# Substitutions in a minibinder against ribosomal protein bS6

The target is small ribosomal subunit protein bS6 from Desulfobulbaceae bacterium A2.

Target sequence: MRRYETTFILRPGLGEAQFTEVIDRTVANITDGGGSIISLQRWGMRRLAYDIGKERQGYYVHIDHAAAPAVVAEMERIFKIDDRVLRFLSIKVAERITTAQAEQEVIRVAESRLQAERRAAEEAANPRDRDDD

Starting binder: GAREQLREFARALGLDPEELLGKLRPAADKTEQDRRAILVQMAMESGARDTADPKFARYFSAEFLERLARELREDR

A model of the two together, with the target as the first chain:
């Protein structure tokens, strides 16, 4: 398997049920194809850097995963025909990852996220640029 | 530094480097997700076909984007 980061942008007006449907189908396509989910993040509603048609916002989803290239090709084929998907991009981050390595990455990524959340909370409680005036 | 590396990346994709930096500069104080969302959409819109090349993956890394954010904050 190869390691990918797939990001896709959904139409903003769909609602949580439709967002979940697309996400669950995408996850199922990966896992049914023998792949593994390393991290799934709903980045949520965001203003687009560039408008897409009339849309000024989009709902962002980010999936870090291990999959065969054919699984990614099928996932992207389905994105292309789904009117709910405005844009998508897969970035290959490694040519090779085993199932055991992907399982370790699940743990490492989760720990890294927790560490980042802890750091952000400390910075909010103790801002670095506080003047002693 | 990271700003010049991003300019080279933008040129390789056929993007205007200063337009890319201009969109990222307001996000310097925002989250990593905010910065990644901007960069990813710009790559989507550029028509980049070979973002599966591992050479491009470094520009989407948390380490690179955090260095870039620091430089952009210092530049303001």
């Amino acid at each position: 398997m190869r390691r990918y980061e797939t990001t896709f942008i959904l139409r903003p007006g769909l609602g949580e049920a439709q967002f979940t449907e697309v996400i669950d189908r995408t996850v199922a396509n990966i896992t049914d194809g023998g792949g593994s989910i390393i991290s799934l993040q709903r980045w949520g509603m965001r203003r687009l850097a560039y408008d897409i048609g009339k849309e000024r916002q989009g709902y962002y989803v980010h999936i870090d995963h291990a999959a065969a290239p054919a699984v990614v090709a099928e996932m992207e084929r389905i994105f292309k025909i789904d009117d709910r998907v405005l844009r998508f991009l897969s970035i290959k981050v490694a040519e090779r990852i085993t199932t055991a390595q992907a399982e370790q990455e699940v743990i490492r990524v989760a720990e890294s996220r927790l560490q980042a959340e802890r750091r952000a909370a400390e910075e909010a409680a103790n801002p670095r640029d506080r003047d002693d005036d | 530094g990271a700003r010049e590396q991003l300019r080279e990346f933008a040129r390789a994709l056929g993007l205007d480097p200063e337009e890319l930096l201009g969109k990222l500069r307001p996000a310097a104080d925002k989250t990593e997700q905010d910065r990644r969302a901007i960069l990813v959409q710009m790559a989507m819109e550029s028509g980049a076909r070979d973002t599966a090349d591992p050479k491009f993956a470094r520009y989407f890394s948390a380490e690179f984007l955090e260095r870039l954010a620091r430089e952009l904050r210092e530049d303001r």

All structures and binding outcomes here are computed predictions, not measurements.

## Round 1: Arg36 to Gly and Pro54 to Tyr

Binder Arg36 forms a salt bridge with target Glu5, packs against Trp43 and hydrogen-bonds to His62; binder Pro54 touches target Lys92. With Gly36 and Tyr54, predicted binding deteriorates sharply relative to the starting template. No reliable pose emerges. Glycine may weaken the helix, but the substitutions cannot be separated.

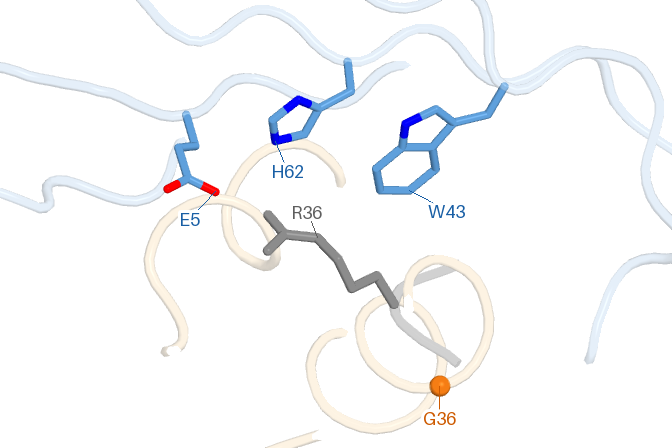
Arg36 to Gly, overlaid on the template's pose, with the old side chain gray, the new residue orange and target Glu5, Trp43 and His62 blue. Dashes in these pictures mark polar contacts in a single prediction; the text follows the consensus of the predictions, so the two can differ.

## Round 2: Arg36 to Lys and Glu71 to Ala

Binder Arg36 contacts target Glu5, Trp43 and His62, while binder Glu71 has no steady contact. With Lys36 and Ala71, the binder is predicted to bind more tightly and becomes the template. Lysine keeps the salt bridge and packing but loses the His62 bond; Ala71 makes no steady contact. These contacts do not explain the gain, and neither substitution can be credited alone.

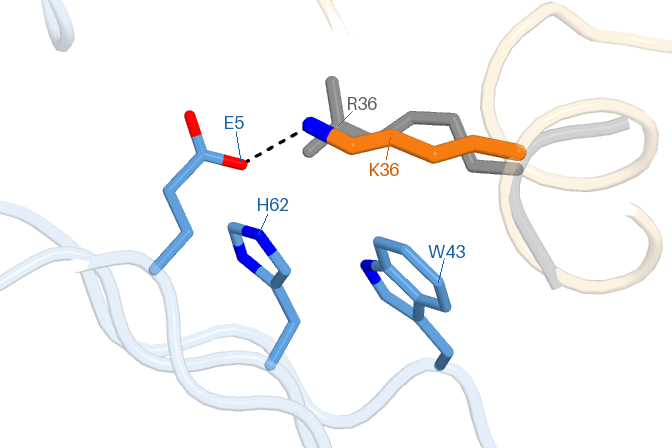
Arg36 to Lys beside target Glu5, Trp43 and His62.

## Round 3: Lys23 to Glu

Binder Lys23 hydrogen-bonds to the backbone of target Ala49 and packs against Ala49 and Tyr50. The Glu23 variant is predicted to bind far worse. Only a hydrogen bond to Tyr50 takes the place of these contacts. Lysine probably donates to a backbone carbonyl, which a carboxylate cannot do.

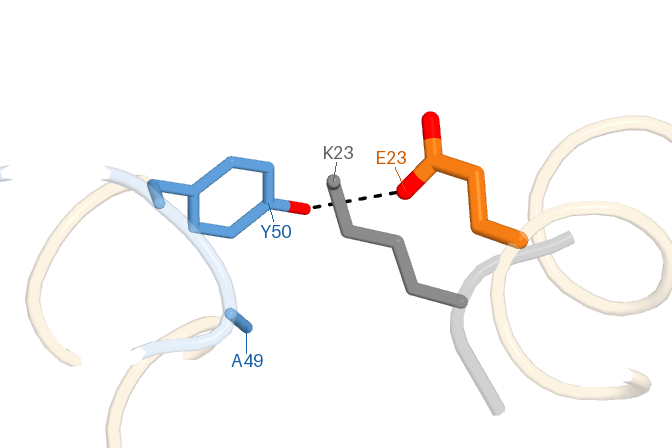
Lys23 to Glu beside target Ala49 and Tyr50.

## Round 4: Gln41 to Ile and Arg73 to Lys

Here Ile replaces binder Gln41, which packs along target Leu48 to Tyr50 and hydrogen-bonds to the Ala49 and Tyr50 backbone, and Lys replaces binder Arg73, which has no steady contact. Predicted binding is greatly diminished, with no dependable pose. Losing the glutamine amide is the likelier cause, though it is not isolated.

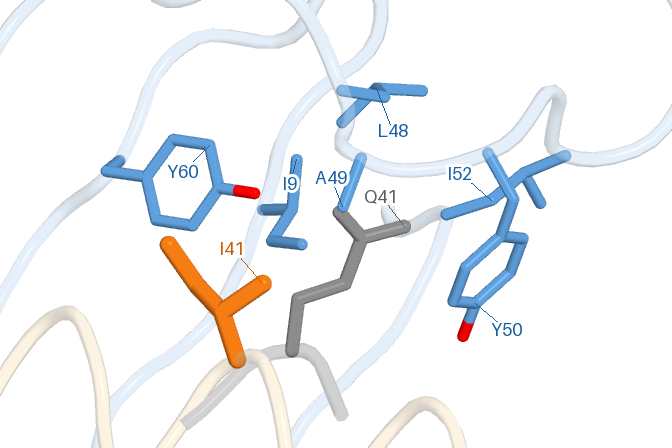
Gln41 to Ile among target Ile9, Leu48, Ala49, Tyr50, Ile52 and Tyr60.

## Round 5: Met42 to Ala

Binder Met42 rests against target Tyr50. With Ala there, predicted binding improves, and the substitution is carried forward. Ala42 still touches Tyr50 and binder Ile38 gains target Ala49, although binder Glu19 loses its Tyr50 hydrogen bond and binder Gln33 and Gln41 lose some packing. A small side chain may let the helix settle better against this target loop.

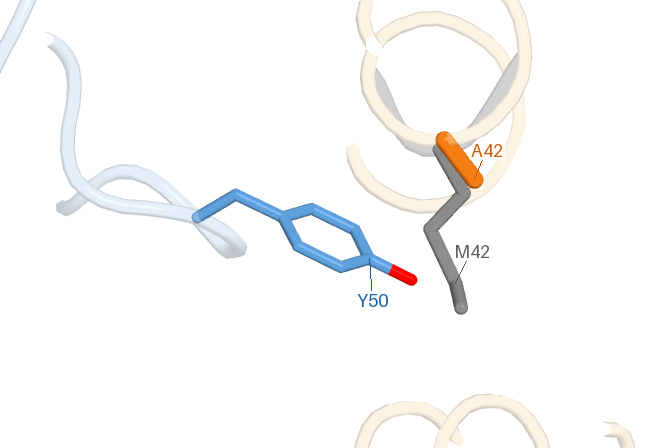
Met42 to Ala beside target Tyr50.

## Round 6: Gln41 to Leu and Ala42 to Glu

Binder Gln41 hydrogen-bonds to the backbone of target Ala49 and Tyr50, and binder Ala42 packs against Tyr50. With Leu41 and Glu42, the binder is expected to bind much less tightly. The model finds no convincing pose. Leucine cannot supply the amide's bonds, and glutamate may crowd Tyr50; either could be responsible.

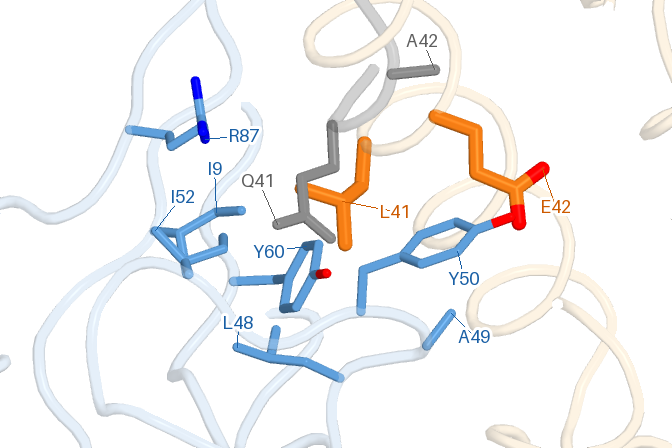
Gln41 to Leu and Ala42 to Glu near target Leu48, Ala49, Tyr50 and Arg87.

## Round 7: Gly22 to Ser and Thr51 to Val

Binder Gly22 has no steady contact; binder Thr51 packs against target Ile91 and pairs backbones with Lys92. The Ser22 and Val51 variant is predicted to bind about as well, so the template stays. Ser22 makes no steady contact, while Val51 moves to target Leu89, suggesting an adaptable binder loop.

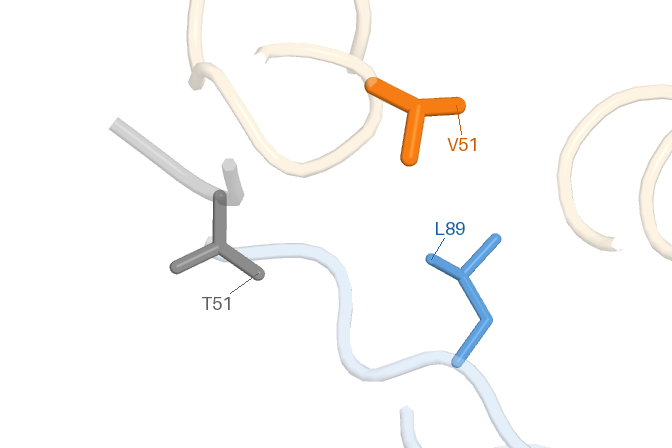
Thr51 to Val beside target Leu89, with the old binder overlaid on the new pose.

## Round 8: Met44 to Asn

Here Asn replaces binder Met44, which lies on target strand residues Thr7, Ile9, Arg87, Phe88 and Leu89. Predicted binding is diminished. Asn44 hydrogen-bonds to Arg87 and the Phe88 backbone, and binder Val40 and Ala43 pick up Leu89. These gains apparently cannot replace methionine's broad nonpolar packing.

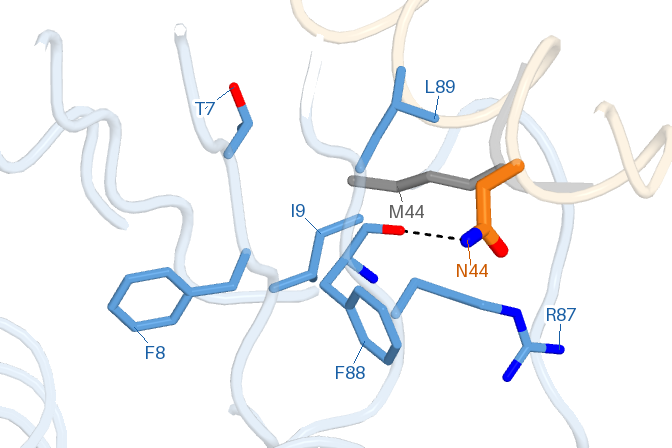
Met44 to Asn among target Thr7, Phe8, Ile9, Arg87, Phe88 and Leu89.

## Round 9: Phe60 to Thr

Binder Phe60 packs against target Ile91. With Thr, predicted binding is essentially unchanged, and the template keeps Phe. Threonine also reaches Ile91, so an aromatic ring seems unnecessary.

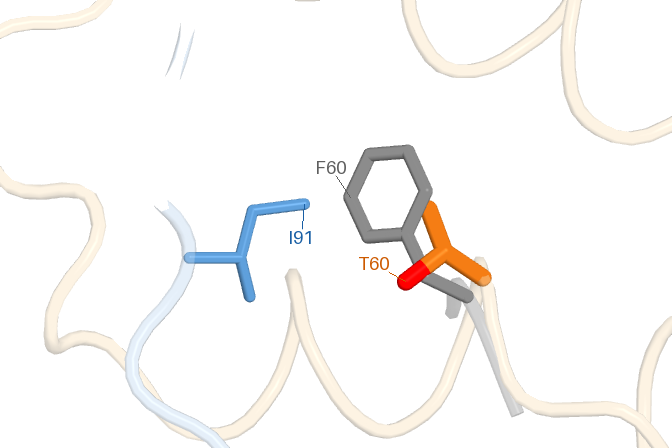
Phe60 to Thr beside target Ile91.

## Round 10: Glu19 to Met

Binder Glu19 now only grazes target Tyr50. With Met, the binder is expected to bind about as tightly, and the template stands. Met19 has no steady contact, and there was probably little to lose.

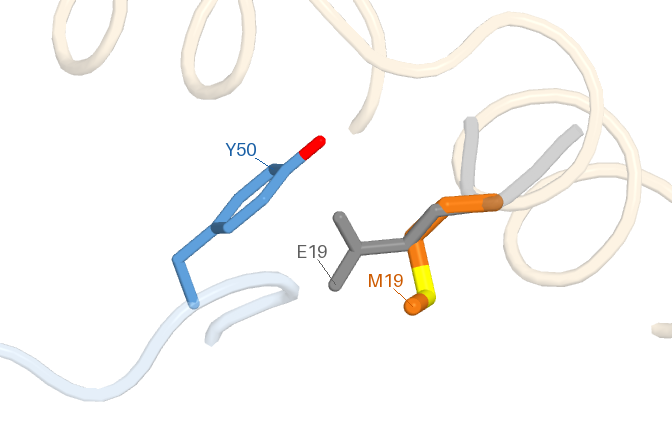
Glu19 to Met near target Tyr50.

## Round 11: Ala42 to Ile

Binder Ala42 sits against target Tyr50. The Ile42 variant is predicted to bind worse. Despite its size, isoleucine scarcely meets Tyr50, and binder Ile38 loses target Ala49, while binder Gln33 and Gln41 regain packing. This partly reverses round 5, suggesting that bulk here displaces the helix.

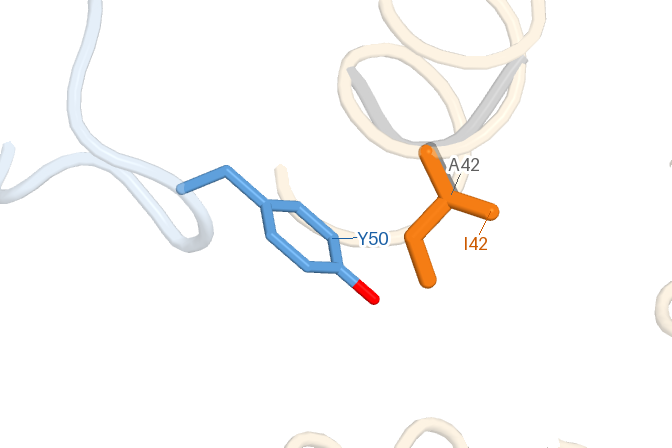
Ala42 to Ile beside target Tyr50.

## Round 12: Asp34 to Gly

Here Gly replaces binder Asp34, the salt-bridge partner of target Arg46. Predicted binding is diminished. Gly34 makes only marginal contact with Arg46; the lost charge pair and a more flexible helix may both contribute.

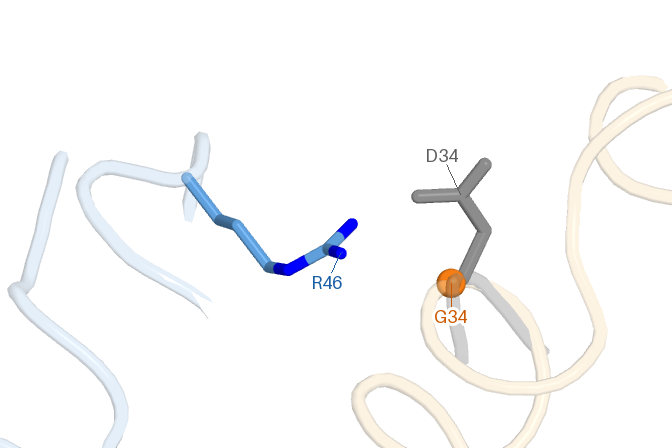
Asp34 to Gly beside target Arg46.

## Round 13: Ala52 to Leu

Binder Ala52, in a loop, only brushes target Lys92. With Leu, predicted binding improves, giving a new template. Leu52 packs against target Leu89 and Ile91 and pairs backbones with Ser90 and Lys92. Binder Gln33 regains packing on target Arg46, and binder Asp50 gains a salt bridge with target Lys80, though it also nears the like-charged Glu76. The larger hydrophobic side chain probably anchors the loop along the target strand.

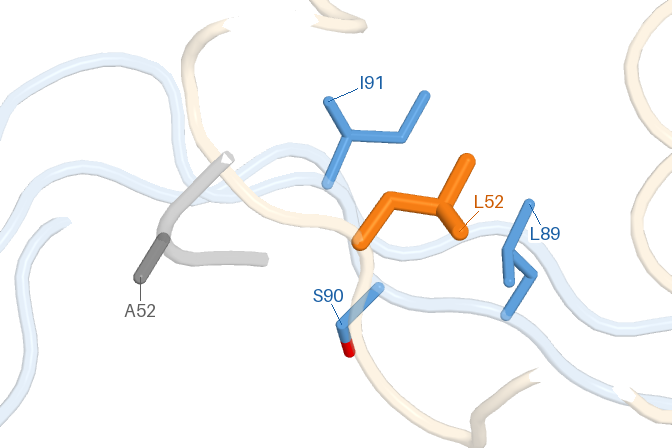
Ala52 to Leu beside target Leu89, Ser90 and Ile91, with the old binder overlaid on the new pose.

## Round 14: Lys36 to His

Binder Lys36 pairs with target Glu5 and packs against Trp43. With His, the binder is predicted to bind about as tightly, and Lys is retained. His36 keeps only Trp43, while binder Val40 gains target Leu89 and binder Gln33 loses packing on Arg46. The salt bridge appears dispensable.

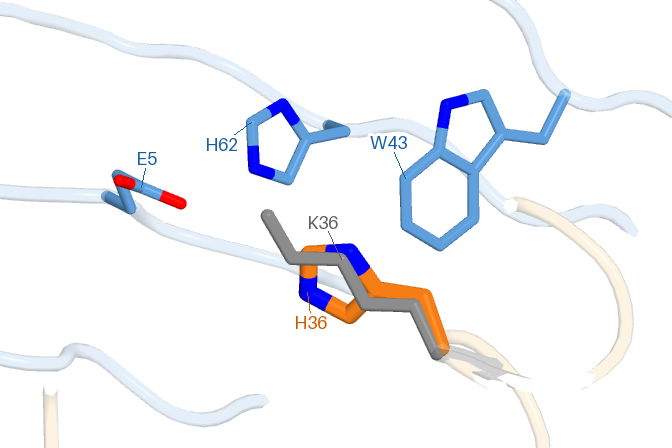
Lys36 to His beside target Glu5, Trp43 and His62.

## Round 15: Met44 to Arg

Binder Met44 covers the target patch around Ile9, Arg87 and Leu89. The Arg44 variant is predicted to bind far worse, with no credible pose. A bulky positive group probably suits neither the nonpolar surface nor neighboring Arg87.

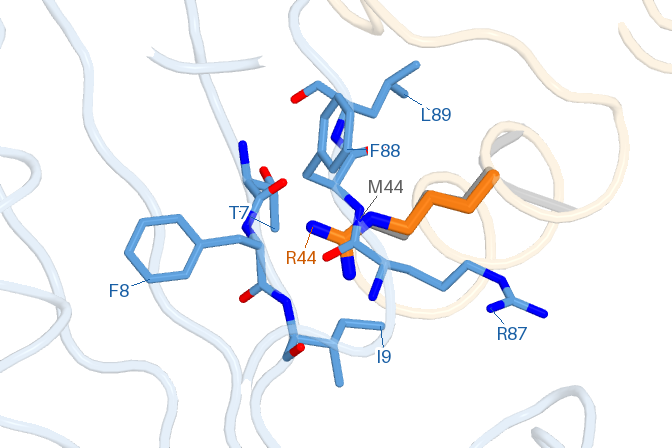
Met44 to Arg, overlaid on the template's pose, among target Thr7, Phe8, Ile9, Arg87, Phe88 and Leu89.

## Round 16: Gln33 to Glu

Here Glu replaces binder Gln33, which packs against target Trp43 and Arg46 and hydrogen-bonds to the latter. Predicted binding is largely unaffected, so the template stays. Glu33 keeps Trp43 and forms salt bridges with target Arg46 and Arg113. Solvent exposure may limit their value.

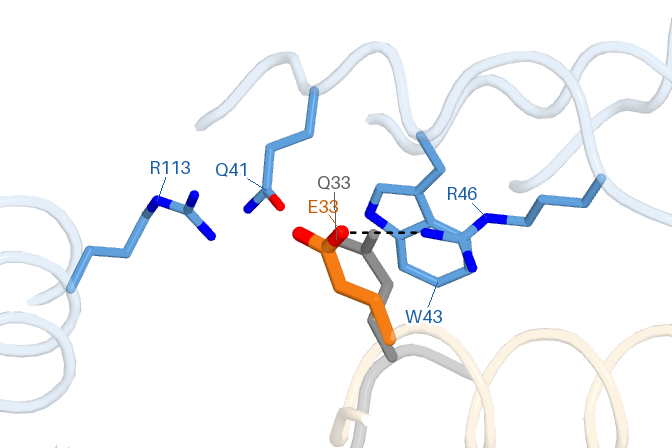
Gln33 to Glu among target Gln41, Trp43, Arg46 and Arg113.

## Round 17: Lys23 to Asp

Binder Lys23 engages target Tyr50 and the Ala49 backbone. With Asp, predicted binding deteriorates severely, and no trustworthy pose remains. Like glutamate, aspartate cannot donate the presumed hydrogen bond, and it is shorter still.

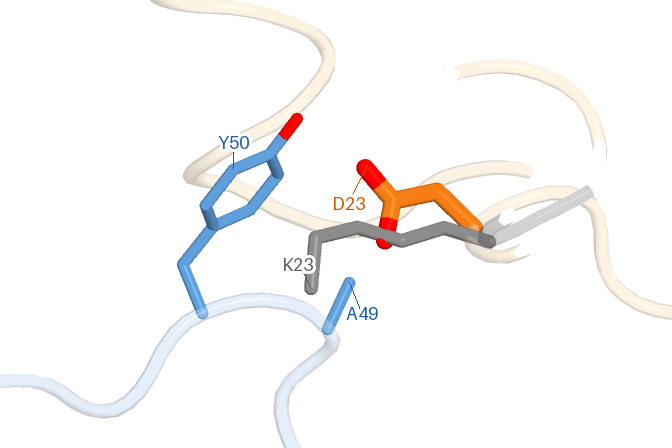
Lys23 to Asp, overlaid on the template's pose, beside target Ala49 and Tyr50.

## Round 18: Gln33 to Glu and Lys36 to Asn

Binder Gln33 and Lys36 both touch target Trp43, and engage Arg46 and Glu5 respectively. With Glu33 and Asn36, the binder is expected to bind about as tightly, leaving the template unchanged. Both keep Trp43, Glu33 pairs with Arg46, and binder Val40 gains target Leu89. The Glu5 salt bridge again seems optional.

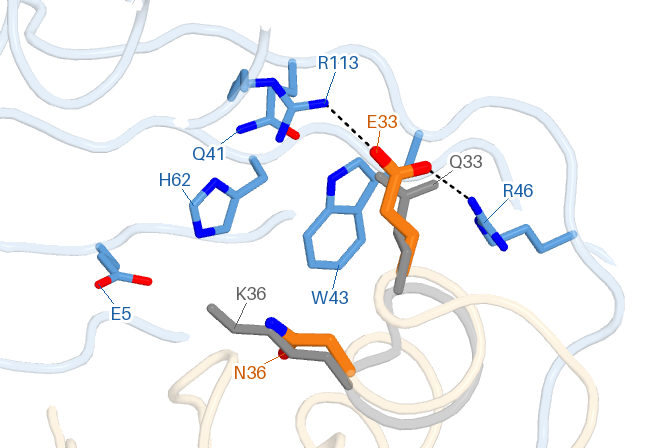
Gln33 to Glu and Lys36 to Asn near target Glu5, Trp43, Arg46 and His62.

## The resulting design and the target's preferences

The best design is the round 13 template, carrying Lys36, Ala42, Leu52 and Ala71. It has a confidently modelled interface and is predicted to bind far better than the start.

Final binder: GAREQLREFARALGLDPEELLGKLRPAADKTEQDRKAILVQAAMESGARDTLDPKFARYFSAEFLERLARALREDR

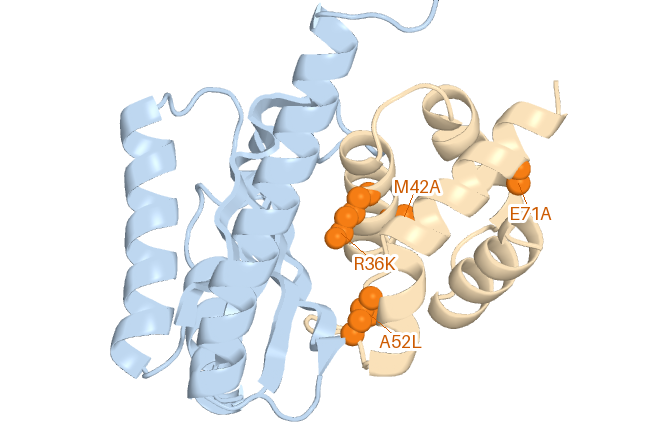
The final complex, with the target pale blue, the binder pale orange and side chains that differ from the start as orange spheres.

The predictions favor nonpolar packing on the target's strands, from binder Met44 around Ile9 and Leu89 and from binder Leu52 on Leu89 and Ile91. At the target's Ala49 and Tyr50 loop, they favor backbone hydrogen bonds from binder Lys23 and probably Gln41, with a small residue at binder position 42. Binder Asp34 suits target Arg46. Binder positions 19, 33, 36 and 60 tolerate some variety, although every tolerated residue at 33 and 36 still packs against target Trp43.

The predictions argue against acidic residues at binder position 23, polar or charged ones at 44, bulk at 42 and glycine at 34. Aliphatic residues at 41 and glycine at 36 are also suspect, though each was tried only alongside another substitution.